Engineer: A phenylalanine on one of the target's helices offers its ring to the binder, with charged side chains close by. The target is a nucleotide-binding protein from Thermococcus, possibly a single domain of it, and the binder is a 94-residue minibinder.

Target: MRVAVNSSPLIFLAKLKLLNILKELFDEVYITDAVYQETVVEGAGHEEAIDIENAGFLKRASVGNQRVVKFLLEMIDHGEAETIAFAIENDVDLVVLDDKDARKVARGFGLRVTGTLGLLLLARRKGLIDAIEPYIEELRKNGFRISDEVVRKILESAGEL

Starting design: EDEDDEGGEEEEYDAFRLYRAIKGSESAEALIRAFRRMIPVLRRAMKRDPRRADRIRRMFFNAALELIKHGNLDDDQFEELIEAAMEFFRLFMR

Modelled complex:
């Protein structure tokens, strides 16, 4: 399974020290030039940026069709636009996006979409982590916005309620 | 103005016709015009039934992608497509 990952999920997995779950879950993990810029370059000096830069399994990718990127930029952010454009151009199996609007756009193009919470659920089901709930608590402490209803649904789906 | 539930089925049929026209058309101008004709259809569909709106939205985005990749748009036609997409996006994102 080939996946393209946006900046938000990449940063939050790095904060959780869970970047390696991407390597375990997927055969190929792509980040675009915009995502690299938003995480490694703009985050220079932060532990998350160092960890992302050192994650050798992350494949750098450039988007070929810049008209698709320009079209998407009218609707969503640069990292999101490049992630979606790359996925369309290269028949990526899954995109990882947290922003509500970006997820709507990706689904509009028929792409399969998950987010940071969906990755935690996959990792839990594969036995890569023992439980989701402690990571959700850490996500909230790090500024990840998530409703109590979504938390309850994720924990129920994982068998932790 | 038609606001009943049967209007939703008509809207979905119109979106399907648009999608077929885009895949079969030789004219970028005609495709962009069809794009714009879907905006009021999408406005009504999004107001009534989010599930129909989702299917129509997917056809709209796939049509835009076909135009960008295969429509042989010149720069003016591409800017016109962007303007039409912004009109839709204002509706979609509300």

How do they meet?

Analyst: All structures and binding changes here come from computation, with no measurement to confirm them. That ring is the target's Phe71, which forms a hydrophobic patch with Val68, Met75, Ile88 and Phe109. The target's Arg67, Lys70, Glu74 and Lys104 border it. The binder covers this surface with helices 3 and 4.

Engineer: What does Met86Arg do in helix 4?

Analyst: It is predicted to improve binding, giving the best design so far. Methionine only packs against the target's Glu74. Arginine keeps that packing and adds a salt bridge, which probably explains the gain, even though the binder's Arg57 now lies near the like-charged Lys104 of the target.

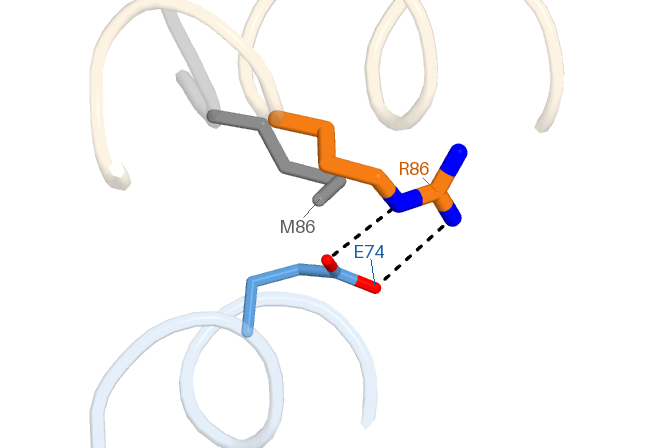
Met86Arg beside the target's Glu74, with the old side chain gray, the new one orange and target residues blue. In every panel, a dashed line is a polar contact in that particular model; a bond that most other predictions lack is treated as absent in the text.

Engineer: Keeping Arg86, what about Ala64Tyr in helix 3?

Analyst: That is predicted to impair binding, so Ala64 stays. Both residues pack against the target's Phe71, and the binder's Phe92 gains a backbone hydrogen bond to the target's Lys104. The contacts show no obvious penalty, but a bulky ring may fit poorly where a methyl group already reaches Phe71.

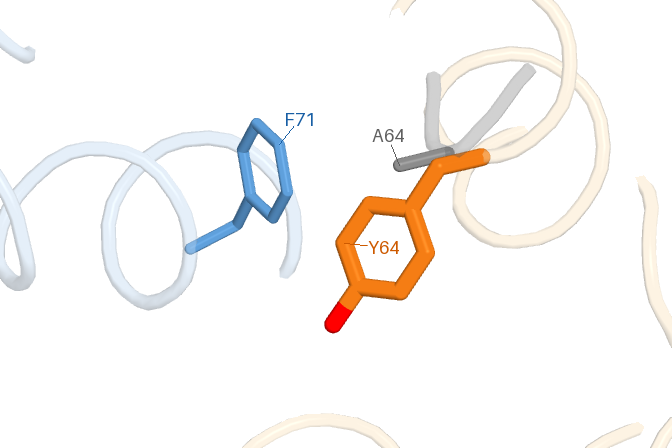
Ala64Tyr with the target's Phe71.

Engineer: And Arg58Lys, Phe92Leu and Arg94Met together?

Analyst: Predicted binding is essentially unchanged, and none is kept. Lys58 in helix 3 rests on the target's Gly108 as arginine does. In helix 4, Phe92 packs against the target's Lys104, whereas leucine only grazes it and Met75. Position 94, at the binder's tip, has no stable contact either way.

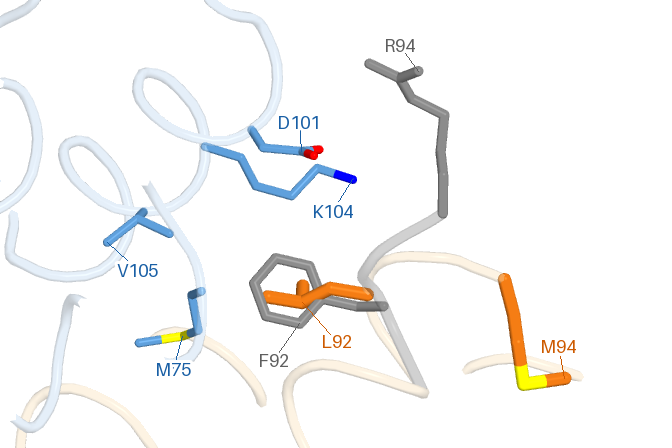
Phe92Leu and Arg94Met with the target's Met75, Asp101, Lys104 and Val105.

Engineer: How does a design with Phe61Leu, Phe78Gln and Glu79Tyr fare?

Analyst: It is predicted to impair binding severely and is dropped. In the best design so far, Phe61 in helix 3 lies against the target's Met75 and Phe109. From helix 4, Phe78 packs along the target's Arg67 and Lys70, and Glu79 pairs with Lys70. The variant has no reliable pose, so losing two rings and a charge is a plausible cause, but the blame cannot be divided.

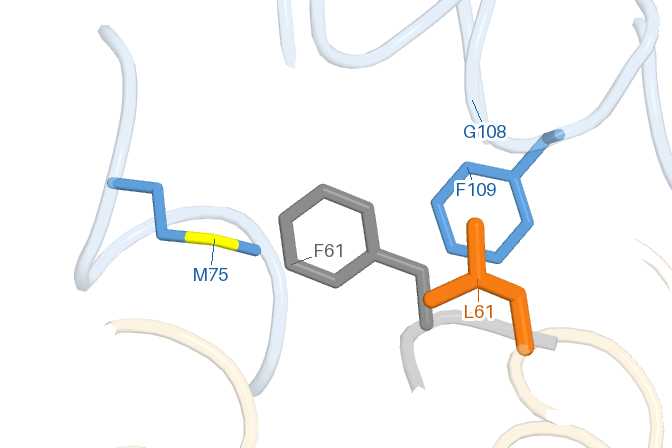
Phe61Leu with the target's Met75, Gly108 and Phe109.

Engineer: What about Phe61Trp with Lys69Leu, both in helix 3?

Analyst: The pair leaves predicted binding about where it was and is not adopted. Tryptophan keeps the contacts with the target's Met75 and Phe109 and also reaches Phe71. Lys69 brushes the target's Asn65 and Ile88, while leucine brushes Asn65 and Val68. A larger ring seems to fit at 61, with no net benefit in this pairing.

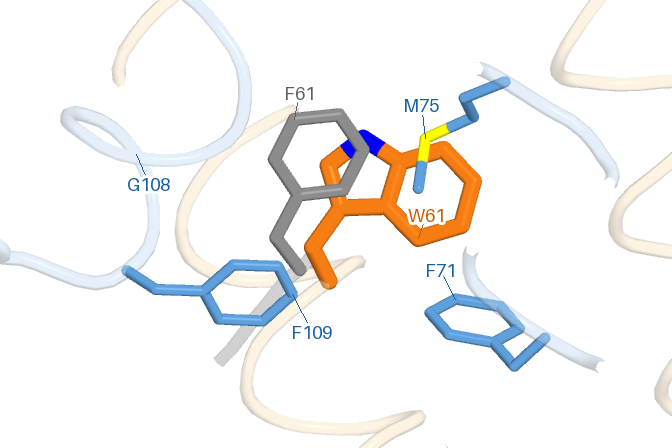
Phe61Trp with the target's Phe71, Met75, Gly108 and Phe109.

Engineer: Suppose the mutations are Leu65Met, Glu79Phe and Ala85Met.

Analyst: They are predicted to impair binding greatly, so all are discarded. Leu65 in helix 3 sits among the target's Val68, Ile88 and Phe109, Ala85 in helix 4 meets Phe71, and Glu79 bridges to Lys70. The variant cannot be placed with confidence. Methionine at 85 might crowd Phe71, though nothing isolates that effect.

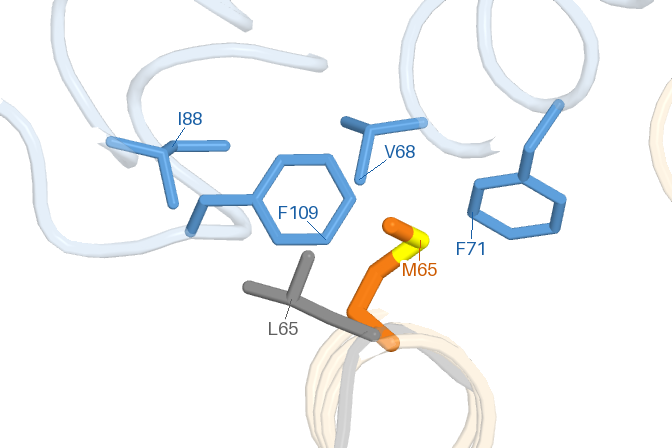
Leu65Met, laid onto the earlier design's pose, with the target's Val68, Phe71, Ile88 and Phe109.

Engineer: What happens with Leu73Trp, Asp75Ile and Ile82Asn?

Analyst: This design is predicted to impair binding sharply and is set aside. The backbone of Leu73, in the loop between the helices, hydrogen-bonds to the target's Arg67, and Asp75 in helix 4 forms a salt bridge with it. Ile82 packs against the target's Lys70, Phe71 and Glu74. No dependable pose emerges, perhaps because Arg67 loses its counter-charge just as a polar amide faces Phe71.

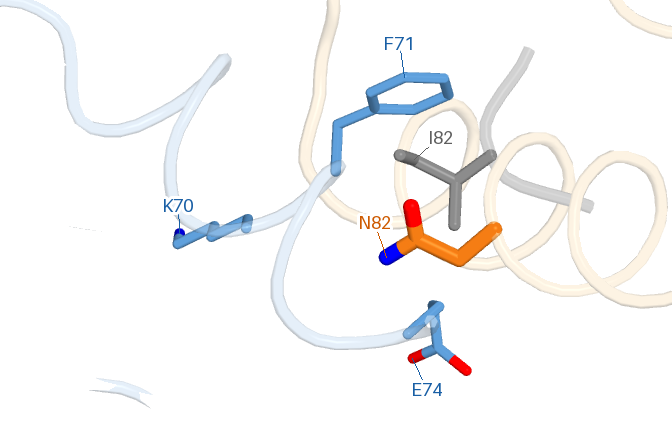
Ile82Asn with the target's Lys70, Phe71 and Glu74.

Engineer: And Asp74Glu alone, in that same loop?

Analyst: It makes little difference to predicted binding, and Asp74 stays. Aspartate has a backbone hydrogen bond to the target's Arg67, while glutamate makes only glancing contact. That particular bond appears dispensable.

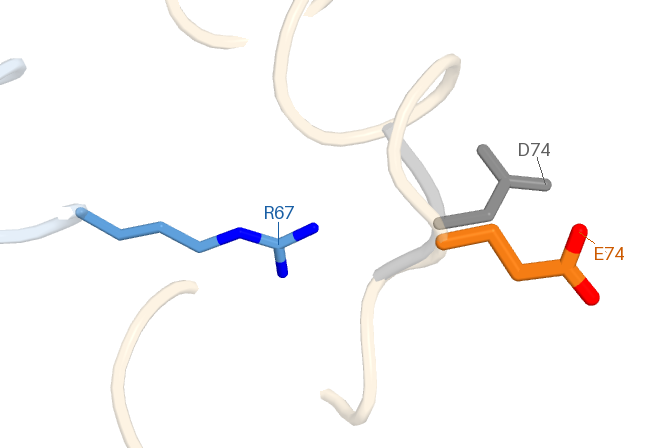
Asp74Glu with the target's Arg67.

Engineer: How about Arg57Asp, Ile68Tyr and Asp75Trp?

Analyst: Together they are predicted to impair binding heavily and are not kept. Aspartate at 57 in helix 3 could in principle relieve the repulsion with the target's Lys104. But Ile68, on the same helix, nestles among the target's Arg67, Val68 and Phe71, and Asp75 pairs with Arg67. Large rings at both positions may disrupt that corner, although the variant's pose is too uncertain to tell.

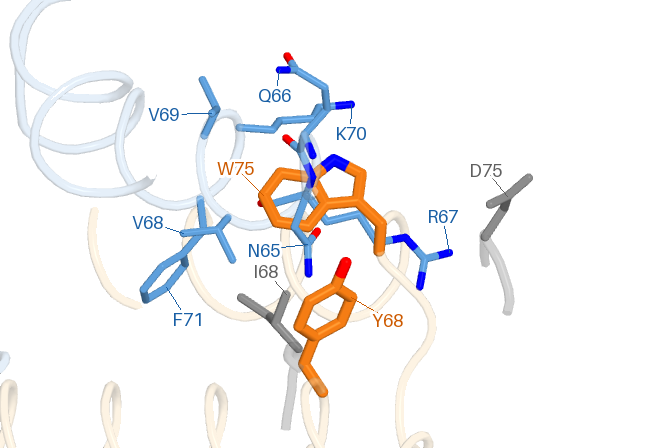
Ile68Tyr and Asp75Trp, laid onto the earlier design's pose, with the target's residues Asn65 through Phe71.

Engineer: What do Leu65Phe, Ile68Arg and Glu79Ile give?

Analyst: A design predicted to impair binding by a wide margin, so it goes no further. Leu65 and Ile68 both pack on the target's Val68, and Glu79 pairs with its Lys70. There is no trustworthy new pose. Arginine at 68 would bring a positive charge to a hydrophobic spot beside the target's Arg67, which is one possible cause.

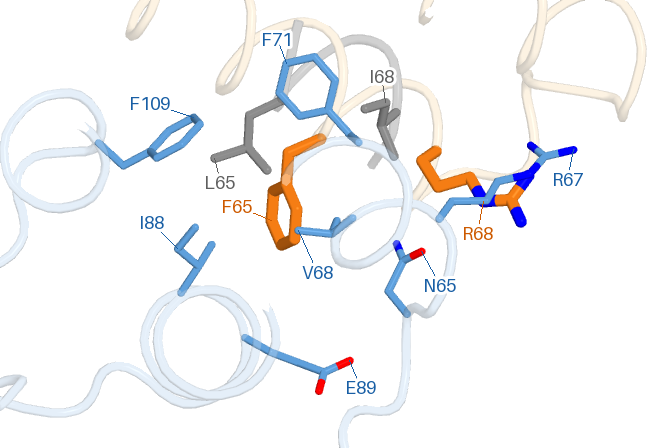
Ile68Arg and Leu65Phe, laid onto the earlier design's pose, with target residues including Arg67, Val68, Phe71, Ile88 and Phe109.

Engineer: And Ala64Tyr with Ile68Val and Met93Arg?

Analyst: These are predicted to impair binding drastically, leaving Met86Arg as the only mutation carried forward. Ala64 and Ile68 both touch the target's Phe71, and Met93, near the binder's end, lies against the target's Met75 and Asp101. The variant finds no convincing pose. Tyr64 alone is less damaging, so the shorter side chain at 68, the charge at 93 or both probably add to the loss.

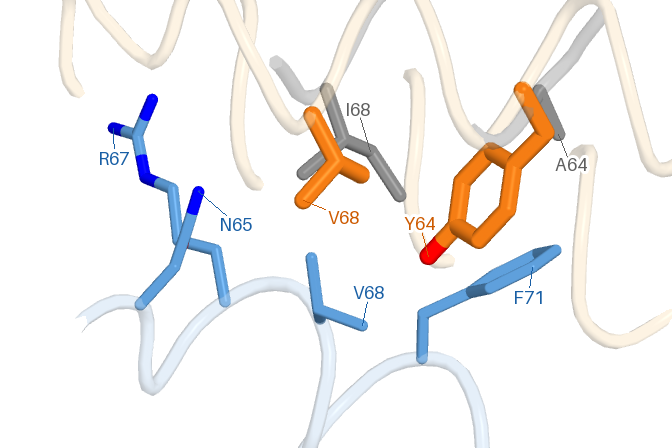
Ile68Val and Ala64Tyr, laid onto the earlier design's pose, with the target's Asn65, Arg67, Val68 and Phe71.

Engineer: What about Arg58Gln with Arg94Ser?

Analyst: This pair is predicted to improve binding, and both join Arg86 in the best design so far. Gln58 rests on the target's Gly108 as before, and position 94 still has no lasting contact. The binder's Phe61 now reaches the target's Phe71, while Arg86 loses its packing on Glu74. These shifts do not clearly explain the gain. Shedding two positive charges may suit a site bordered by lysines and arginine.

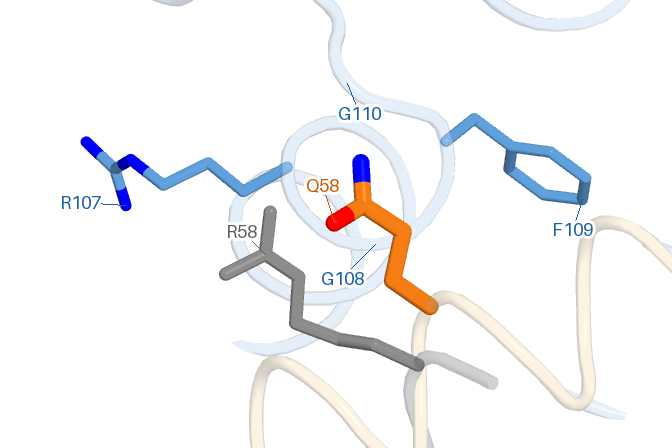
Arg58Gln with the target's Arg107, Gly108, Phe109 and Gly110.

Engineer: From there, what do Phe61Gln, Ala64Gly and Glu79Asp do?

Analyst: They are predicted to improve binding, and all three enter the best design so far. Gln61 gives up the ring's contacts with the target's Phe71 and Gly108, still packs on Met75 and Phe109, and both packs on Val105 and hydrogen-bonds to its backbone. Gly64 hardly reaches Phe71, and Asp79 loses the salt bridge to the target's Lys70.

Elsewhere, the binder's Gln58 and Asn62 hydrogen-bond to the backbone of the target's Gly108. Its Asp54 pairs with the target's Lys104, and the repulsion from Arg57 disappears. Smaller side chains may let helix 3 settle into this polar network, but no single mutation can be credited.

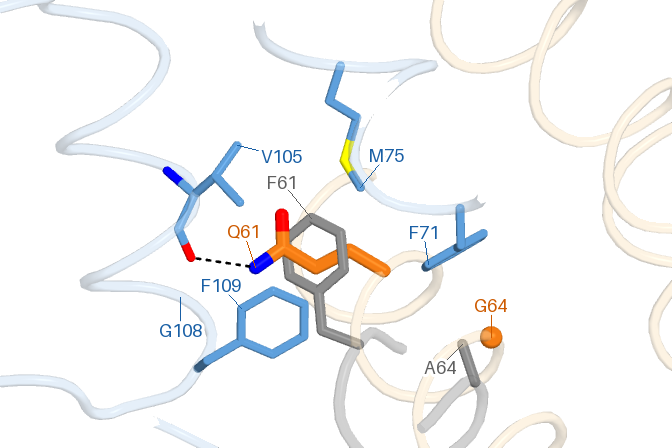
Phe61Gln and Ala64Gly with the target's Phe71, Met75, Val105, Gly108 and Phe109.

Engineer: On that design, how do Lys69Leu, Phe78Tyr and Arg86Gln behave?

Analyst: They are predicted to impair binding strongly, and none is retained. Position 69 stays marginal. Tyr78 keeps its packing on the target's Arg67 and Lys70 and adds a hydrogen bond to the Arg67 backbone. Gln86 still touches the target's Glu74 but loses the salt bridge, and the binder's Ile82 loses contact with Glu74 too. Given the earlier gain from Arg86, the missing charge is the likeliest cause, though it is not isolated here.

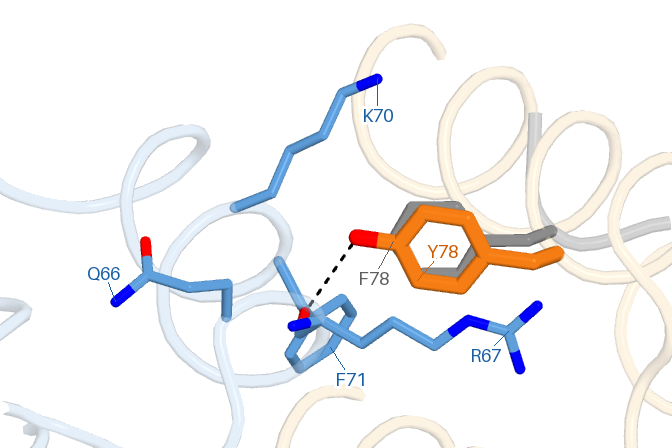
Phe78Tyr with the target's Gln66, Arg67, Lys70 and Phe71.

Engineer: What about Phe89His and Met93Ile?

Analyst: Predicted binding holds roughly steady, so the best design so far stands. In helix 4, histidine keeps Phe89's contacts with the target's Glu74 and Met75 but loses Phe71. Neither residue at 93 engages the target consistently, and the binder's Arg57 again approaches the target's Lys104. Position 89 seems to tolerate a more polar ring.

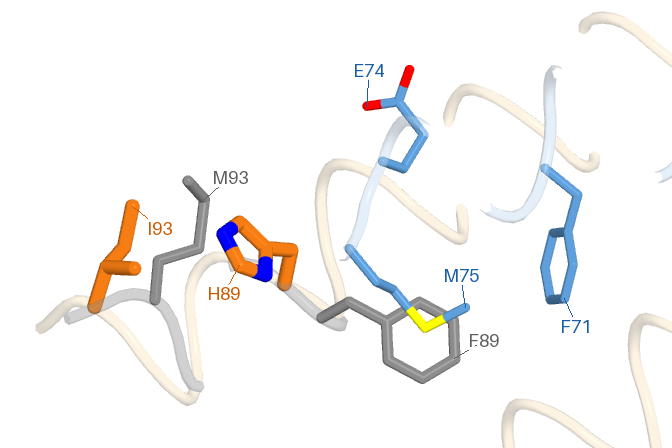
Phe89His and Met93Ile with the target's Phe71, Glu74 and Met75.

Engineer: And Gly64Leu with Leu65Tyr?

Analyst: The two are predicted to impair binding and are left out. Leu64 packs on the target's Phe71, which glycine scarcely reaches. Tyr65 keeps the contacts with the target's Val68, Ile88 and Phe109 and adds a hydrogen bond to its Glu89. However, the binder loses the Asp54 salt bridge, the Gln58 hydrogen bond and Ala85's packing on Phe71. Added bulk may shift the helices, which would also fit the result for Ala64Tyr.

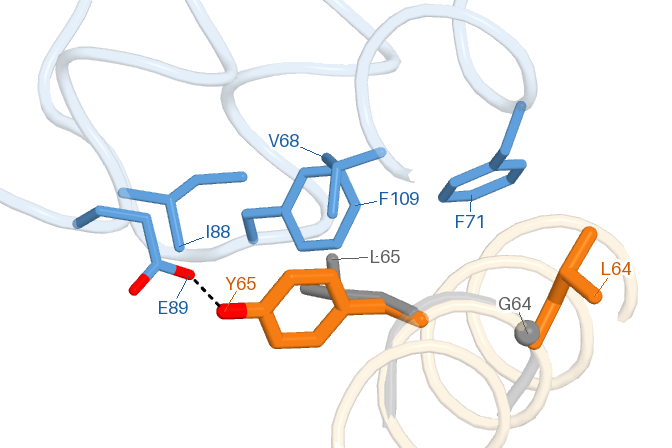
Leu65Tyr and Gly64Leu with the target's Val68, Phe71, Ile88, Glu89 and Phe109.

Engineer: Which design comes out best overall?

Analyst: The one carrying Arg58Gln, Phe61Gln, Ala64Gly, Glu79Asp, Met86Arg and Arg94Ser. It is predicted to improve binding greatly over the start, and its interface is modelled with confidence.

Final design: EDEDDEGGEEEEYDAFRLYRAIKGSESAEALIRAFRRMIPVLRRAMKRDPRRADRIRQMFQNAGLELIKHGNLDDDQFDELIEAAREFFRLFMS

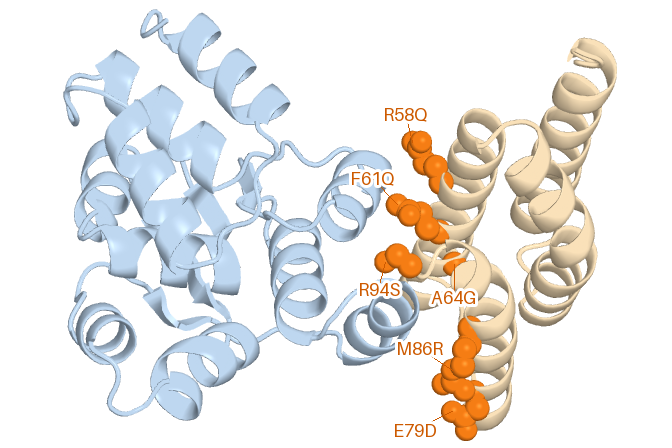
The whole final complex, with the target pale blue, the binder pale orange and side chains that differ from the start as orange spheres.

Engineer: So what does this target want from a binder?

Analyst: The predictions favor a hydrophobic center with matched polar edges. The binder's Leu65, Ile68, Ile82, Ala85 and Phe89 cover the patch around the target's Phe71, Phe78 lies along Arg67 and Lys70, and position 64 does best small. At the edges, the binder's Arg86 pairs with the target's Glu74, the best-isolated gain, while Asp75 pairs with Arg67 and Asp54 with Lys104. Amides at binder positions 58, 61 and 62 hydrogen-bond to the target's backbone at Val105 and Gly108. The salt bridge from position 79 appears expendable.

The predictions argue against bulk at 64 and, less certainly because those mutations come in groups, against replacing Leu65 or Ile68, or removing the charges at 75 and 86. An extra contact is of little use if it costs others across the interface.